# Editing an antibody Fv against the Rieske iron-sulfur subunit

The target was the Rieske iron-sulfur subunit of the cytochrome bc1 complex: MTSPTTRRTVLLATGGAAAALTVGCSQYGDGSSSSSKKSTNASAGQELSKTSDIPVGGGKIFADEKVVVTQPTKDDFKAFSAICTHQGCTVATVADGLIHCPCHQSEFRIADGSVARGPAPKPLPAEQITVVGGAIRLA

The starting Fv, numbered sequentially along each chain, was: VH: QVQLQESGPGLVKPSETLSLTCSVSGASMDDYDWIWIRQPAGKGLEWIGRFFIGAITRYNPSLRSRVTMSVDTSKNQFSLKLTSVTAADTAVYYCARSDPYNDAGGTFQYWGQGTLVTVSS VL: DIQMTQSPATLSASVGDRVSITCRASQSIQIFLAWYQQKPGKAPKLLIYKASSLHSGVPSRFSGSGSGSEFTLTISSLQPDDFAIYYCQQYLAYPFTFGQGTKVEIK

Every structure and binding outcome here was computed, and none was measured.

## Heavy-chain p.Asp30Glu and p.Gly105Ala; light-chain p.Phe96Lys

In a word, the predicted effect was neutral, and the starting Fv remained the working design. Heavy-chain Ala105 in CDR-H3 packed against target His104, while light-chain Lys96 in CDR-L3 turned a glancing contact with target Gln105 into a hydrogen bond. Neither acid at heavy-chain position 30 engaged the target steadily.

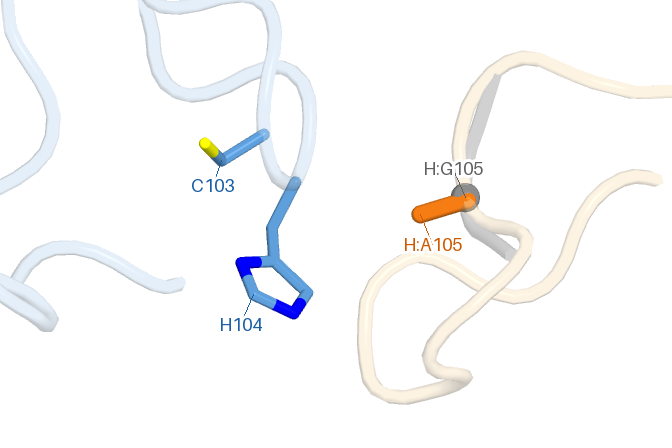
Heavy-chain p.Gly105Ala beside target Cys103 and His104, with the old side chain gray, the new one orange and target residues blue. In every panel, a dashed line is a polar contact in that particular model; some don't hold up in repeat predictions, and the text doesn't count them.

## Heavy-chain p.Arg50Ile, p.Asp103Gly and p.Gly106Phe

Carrying these edits, the binder was predicted to bind far worse than the working design, and no reliable pose emerged. Heavy-chain Arg50 in CDR-H2 had formed a salt bridge with target Glu107, which isoleucine cannot do. The two CDR-H3 residues had only grazed the target, though phenylalanine in place of glycine may have crowded the interface.

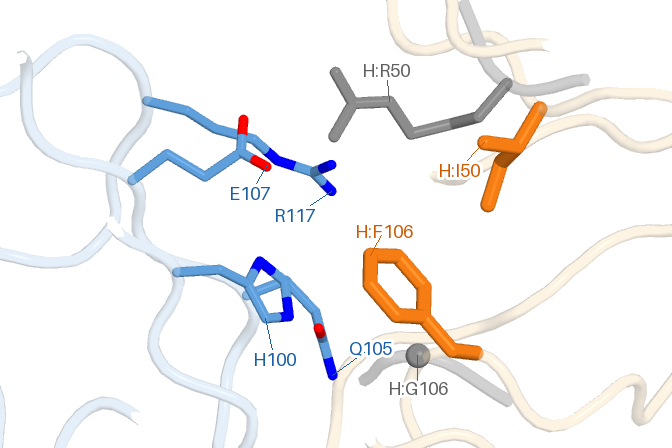
Heavy-chain p.Gly106Phe and p.Arg50Ile with target His100, Gln105, Glu107 and Arg117.

## Heavy-chain p.Asp30Glu, p.Pro100Ala and p.Tyr101Glu

These edits enhanced predicted affinity, and all three entered the working design. CDR-H3 gave up the packing of Pro100 on target Arg117 and of Tyr101 on target Pro119, while Glu30 stayed uninvolved. Elsewhere, heavy-chain Asp103 gained a hydrogen bond to target His104, and heavy-chain Arg58 gained one to the backbone of target Ala95. Removing a rigid proline and a bulky ring may have let the loop settle better.

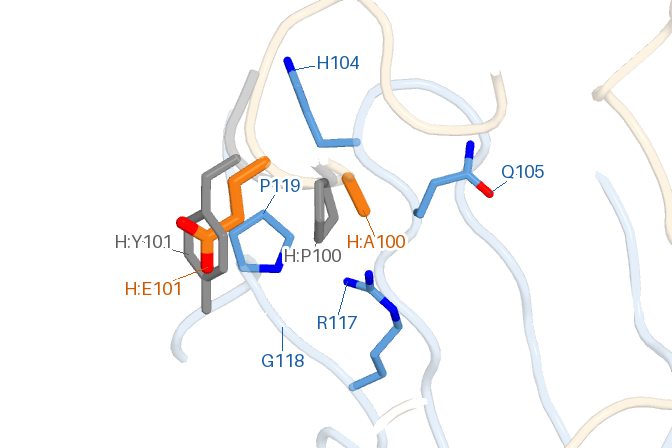
Heavy-chain p.Pro100Ala and p.Tyr101Glu with target His104, Gln105, Arg117, Gly118 and Pro119.

## Heavy-chain p.Arg58Leu; light-chain p.Leu92Phe and p.Tyr94Leu

The predicted verdict was worse, and the edits were dropped. In CDR-H2, Leu58 merely rested against target Asp96, where arginine had formed salt bridges with Asp96 and Glu107 and bonded to the Ala95 backbone. In CDR-L3, Phe92 lost the backbone hydrogen bond to target His100, and Leu94 lost the tyrosine's packing on that histidine. Any of these losses could have contributed.

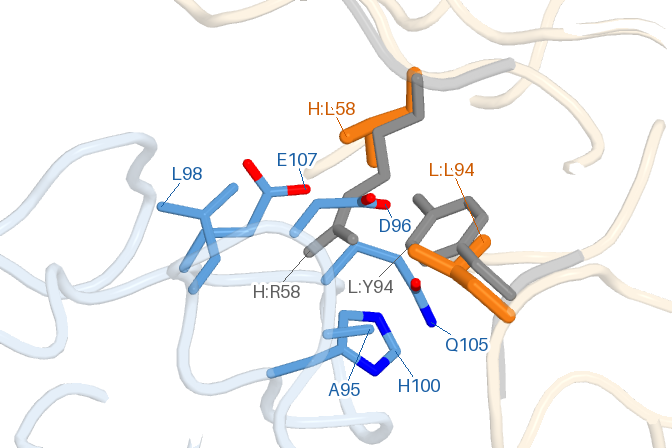
Heavy-chain p.Arg58Leu and light-chain p.Tyr94Leu with target Ala95, Asp96, Leu98, His100, Gln105 and Glu107.

## Heavy-chain p.Asp33Ser, p.Arg50Glu and p.Gly106Val

With these edits, modelled binding fell far below that of the working design. Ser33 in CDR-H1 reduced a salt bridge with target Arg117 to a hydrogen bond. Heavy-chain Glu50 paired with Arg117 instead, abandoning target Glu107, and Val106 packed on target Gln105. The salt bridge from heavy-chain framework Arg64 to target Asp96 also disappeared. Rearranging the charge pairs apparently cost more than the new contacts returned.

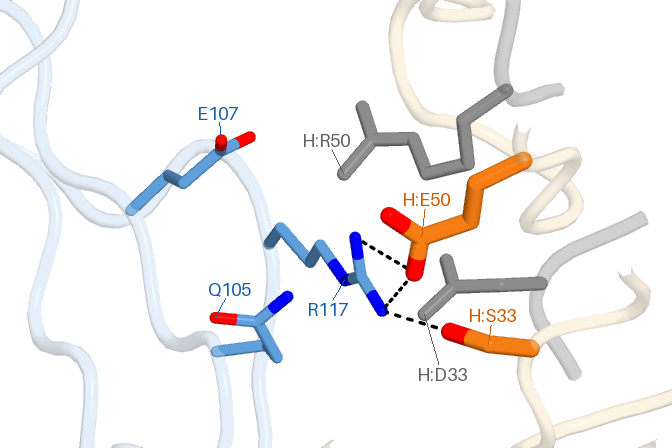
Heavy-chain p.Arg50Glu and p.Asp33Ser with target Gln105, Glu107 and Arg117.

## Heavy-chain p.Ala55Pro and p.Arg58Lys; light-chain p.Phe32Leu

These edits sharply reduced predicted affinity. Heavy-chain Lys58 preserved the arginine's polar contacts but not its packing on target Leu98, and Pro55 in CDR-H2 left target Arg117. In CDR-L1, Leu32 reached only target Pro102, whereas phenylalanine had also covered Cys103. The pose shifted, and light-chain residues 92 and 96 lost contacts with target His100, so conserving charge was not enough in this combination.

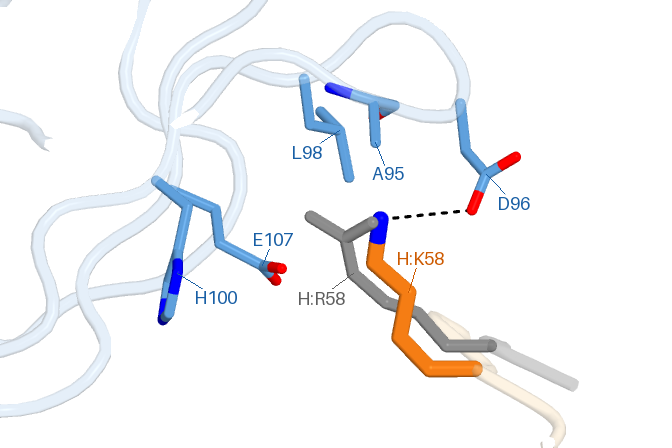
Heavy-chain p.Arg58Lys with target Ala95, Asp96, Leu98, His100 and Glu107.

## Heavy-chain p.Asp103Thr; light-chain p.Phe32Tyr and p.Phe96Leu

Summed up briefly, the prediction was far worse. Heavy-chain Thr103 lost the aspartate's hydrogen bond to target His104, perhaps because a neutral, branched side chain suited the imidazole less well. Light-chain Tyr32 kept target Pro102 but lost Cys103, and Leu96 no longer packed on target His100.

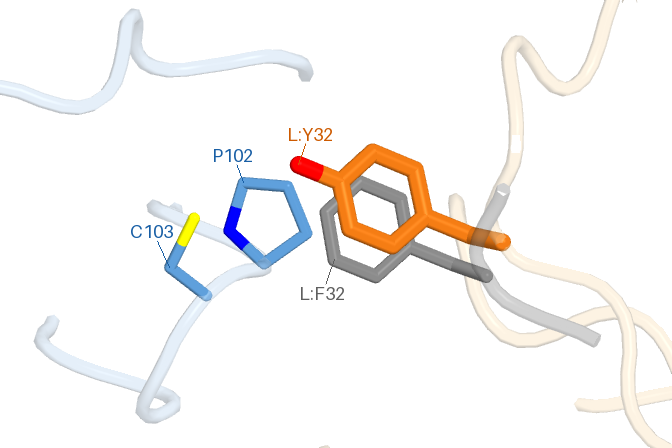
Light-chain p.Phe32Tyr with target Pro102 and Cys103.

## Heavy-chain p.Arg50Tyr and p.Gly106Glu; light-chain p.Leu92Ser

The binder bearing these edits was expected to bind much more weakly than the working design. Heavy-chain Tyr50 gave up the salt bridge to target Glu107. Light-chain Ser92 only brushed target Ala92, His100 and Pro102, where leucine had provided nonpolar packing and a backbone hydrogen bond. New hydrogen bonds, including one from heavy-chain Glu106 to target Gln105, evidently did not compensate.

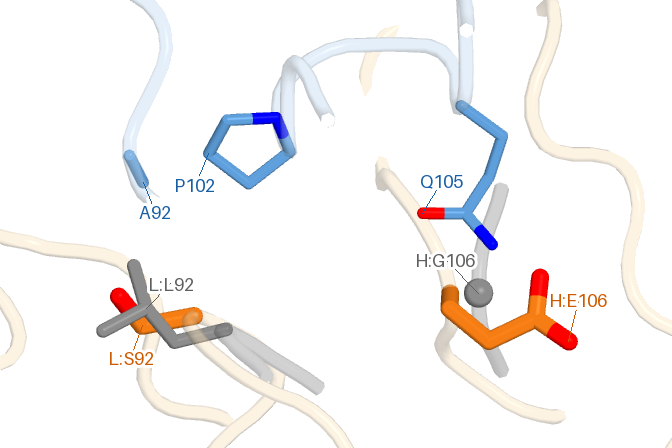
Light-chain p.Leu92Ser and heavy-chain p.Gly106Glu with target Ala92, Pro102 and Gln105.

## Heavy-chain p.Asp103Lys; light-chain p.Leu92Glu and p.Phe96Trp

These edits greatly lowered computed affinity and left the pose uncertain, so only the old contacts offered clues. Heavy-chain Lys103 reversed the charge of the partner of target His104. Light-chain Glu92 put a charge where leucine had met nonpolar target Ala92 and Pro102, and Trp96 enlarged a ring already packed against target His100.

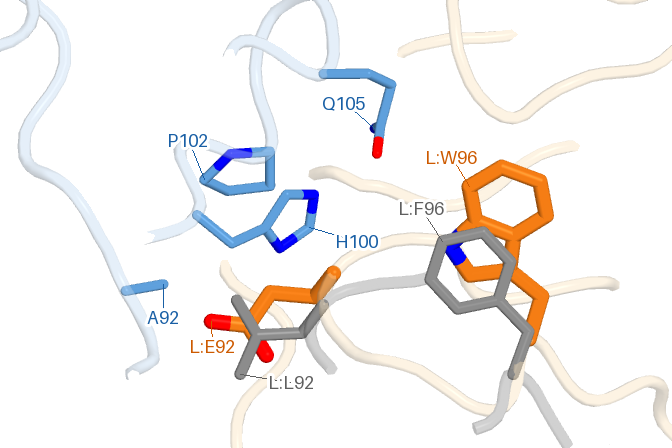
Light-chain p.Leu92Glu and p.Phe96Trp with target Ala92, His100, Pro102 and Gln105.

## Heavy-chain p.Gly54Ser and p.Ile56Phe; light-chain p.Ala93Tyr

The forecast here was far worse. In CDR-H2, Ser54 grazed target Ala116 as glycine had, while Phe56 spread from target Leu98 onto Asp96. Light-chain Tyr93 packed on target Thr93, which alanine had hardly reached. The added bulk may have displaced neighbors, since heavy-chain Arg64 lost target Asp96, heavy-chain Arg58 lost target Ala95, and light-chain Phe96 lost target His100.

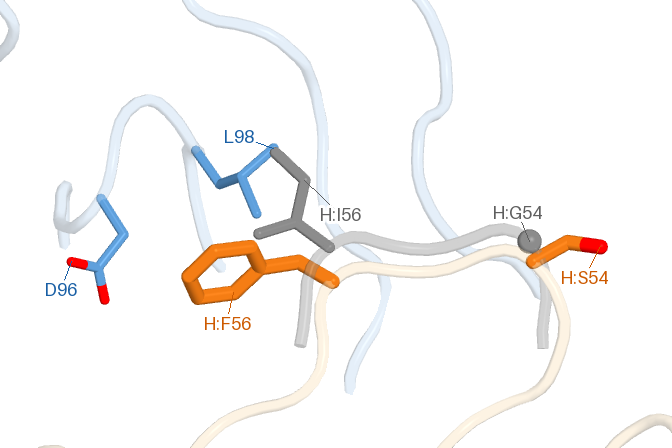
Heavy-chain p.Ile56Phe and p.Gly54Ser with target Asp96 and Leu98.

## Heavy-chain p.Met29Leu, p.Ile56Ser and p.Glu101Gly

Carrying these edits, the binder was predicted to bind about as well as the working design, which was retained. Heavy-chain Ser56 lost the packing on target Leu98, Gly101 gained a backbone-to-backbone hydrogen bond with target His104, and position 29 made no steady contact with either residue. Either the loss and gain balanced, or neither mattered much.

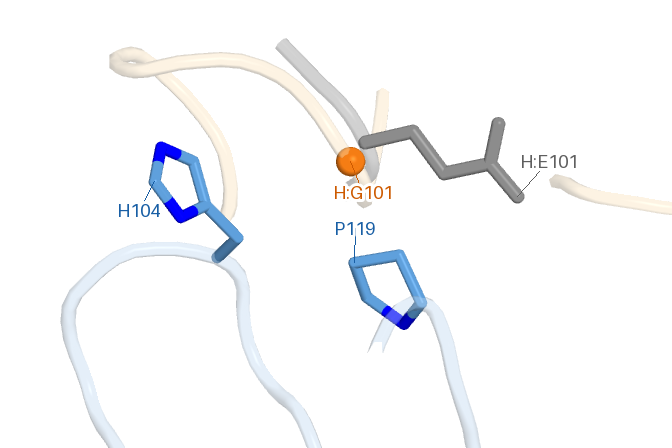
Heavy-chain p.Glu101Gly with target His104 and Pro119.

## Heavy-chain p.Phe52Ile and p.Ala55Ser; light-chain p.Ala93Ile

These edits cut predicted affinity severely. In CDR-H2, Ile52 still packed on target Arg117 but lacked an aromatic face for its guanidinium group, and Ser55 lost that contact. Light-chain Ile93 pressed on target Thr93 while its neighbors Leu92 and Phe96 lost contacts with target His100. As with tyrosine, a larger residue at light-chain position 93 may have pushed CDR-L3 out of place.

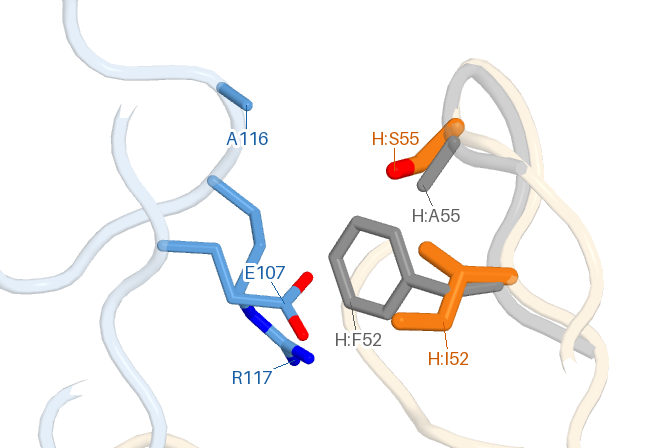
Heavy-chain p.Ala55Ser and p.Phe52Ile with target Glu107, Ala116 and Arg117, the old binder laid onto the new pose.

## Heavy-chain p.Asp33Trp, p.Ile56Glu and p.Gly106Thr

The computed outcome was much worse, with no dependable pose. Heavy-chain Trp33 removed the acid that had paired with target Arg117. Glu56 replaced the nonpolar partner of target Leu98 with a charge that might repel nearby Asp96, and Thr106 added bulk where glycine had skimmed target Gln105. Their separate effects remained unresolved.

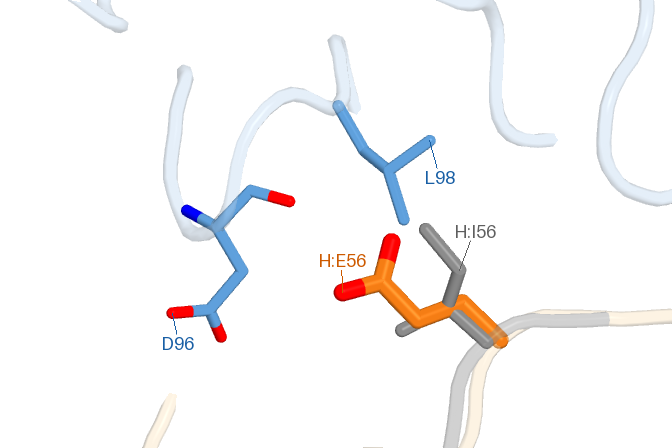
Heavy-chain p.Ile56Glu with target Asp96 and Leu98, the variant laid onto the earlier pose.

## Heavy-chain p.Phe52Arg and p.Glu101Gly; light-chain p.Phe96Tyr

So edited, the binder was expected to bind far worse than the working design and could not be placed with confidence. Heavy-chain Arg52 put a positive charge where phenylalanine had packed on target Arg117, a plausible source of repulsion. Light-chain Tyr96 added a hydroxyl to the ring that had met target His100. Heavy-chain Gly101, already seen in a neutral design, seemed the least likely cause.

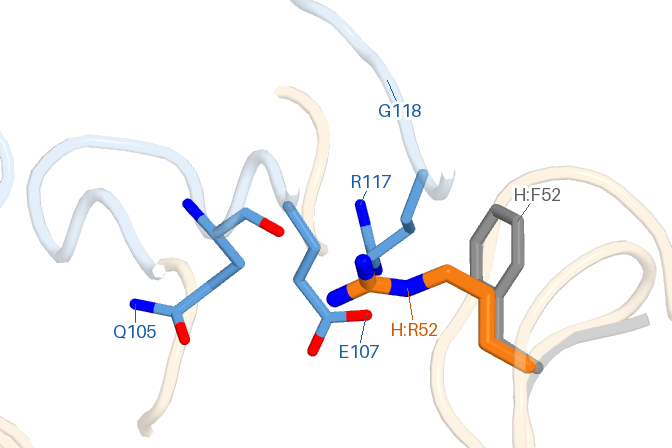
Heavy-chain p.Phe52Arg with target Gln105, Glu107, Arg117 and Gly118, the variant laid onto the earlier pose.

## Heavy-chain p.Gly105Ala; light-chain p.Tyr91Lys and p.Phe96Lys

These edits raised predicted affinity and were carried into the working design. Where tyrosine had made only glancing contacts, light-chain Lys91 hydrogen-bonded to the backbone of target Pro102 and Cys103 and, through its own backbone, to Gln105. A flexible side chain ending in an amine suits such backbone carbonyls.

Light-chain Lys96 traded packing on target His100 for a hydrogen bond to Gln105, and heavy-chain Ala105 traded a backbone bond to Gln105 for packing on target His104. That pair had appeared in a neutral design, which pointed toward Lys91, although the different CDR-H3 background prevented firm attribution.

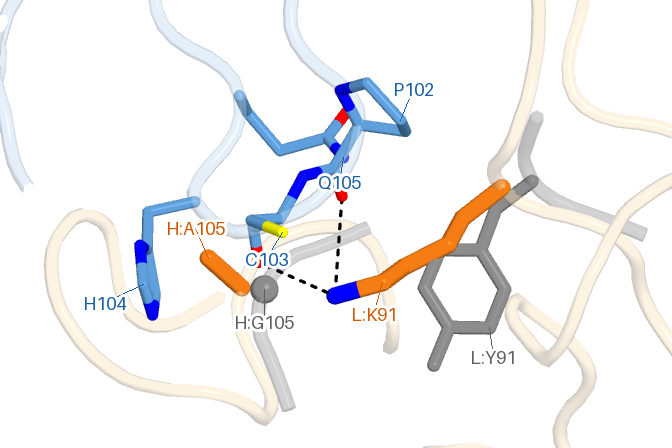
Light-chain p.Tyr91Lys and heavy-chain p.Gly105Ala with target Pro102, Cys103, His104 and Gln105.

## Heavy-chain p.Asp33Ser and p.Asp103Tyr; light-chain p.Gln30Ile

Put shortly, the prediction was far worse, and no trustworthy pose was found. The heavy-chain edits removed both the salt bridge to target Arg117 and the aspartate that bonded to target His104. Light-chain Gln30 in CDR-L1 had only brushed target Ala92, making the two lost acids the likelier explanation.

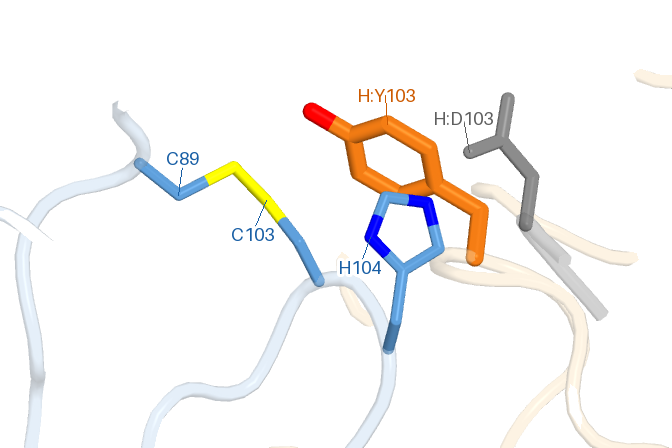
Heavy-chain p.Asp103Tyr with target Cys89, Cys103 and His104, the variant laid onto the earlier pose.

## The final design

The best design combined heavy-chain p.Asp30Glu, p.Pro100Ala, p.Tyr101Glu and p.Gly105Ala with light-chain p.Tyr91Lys and p.Phe96Lys. It was predicted to bind far better than the starting Fv, through a confidently modelled interface.

Its sequence was: VH: QVQLQESGPGLVKPSETLSLTCSVSGASMEDYDWIWIRQPAGKGLEWIGRFFIGAITRYNPSLRSRVTMSVDTSKNQFSLKLTSVTAADTAVYYCARSDAENDAAGTFQYWGQGTLVTVSS VL: DIQMTQSPATLSASVGDRVSITCRASQSIQIFLAWYQQKPGKAPKLLIYKASSLHSGVPSRFSGSGSGSEFTLTISSLQPDDFAIYYCQQKLAYPKTFGQGTKVEIK

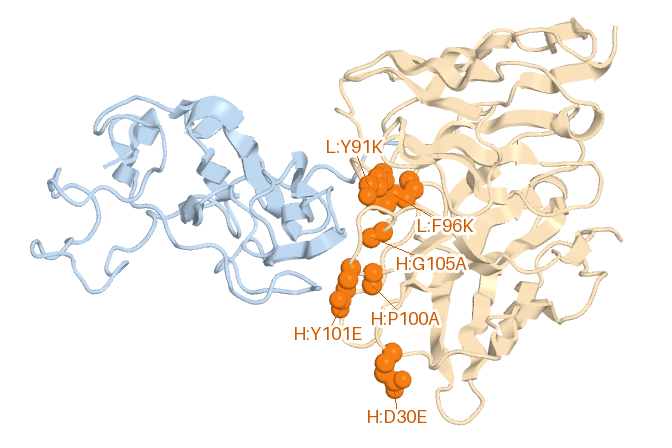
The final complex, with the target pale blue, the binder pale orange and side chains differing from the start as orange spheres.

## What the predictions favored

On the heavy chain, the predictions favored complementary charges: Asp33 against target Arg117, and Arg50, Arg58 and Arg64 against target Asp96 and Glu107. Aromatic Phe52 and small Ala55 packed on Arg117, while Asp103 and Ala105 met target His104.

On the light chain, they favored nonpolar Phe32 and Leu92 around target Pro102, aromatic Tyr94 on target His100, and hydrogen-bond donors, Lys91 and Lys96, facing the target's Pro102–Cys103 backbone and Gln105.

Designs were disfavored when they removed the charged partners, placed a positive residue at heavy-chain position 52, or enlarged heavy-chain Gly106 or light-chain Ala93. Because edits always came in groups, these preferences remained inferences rather than isolated effects.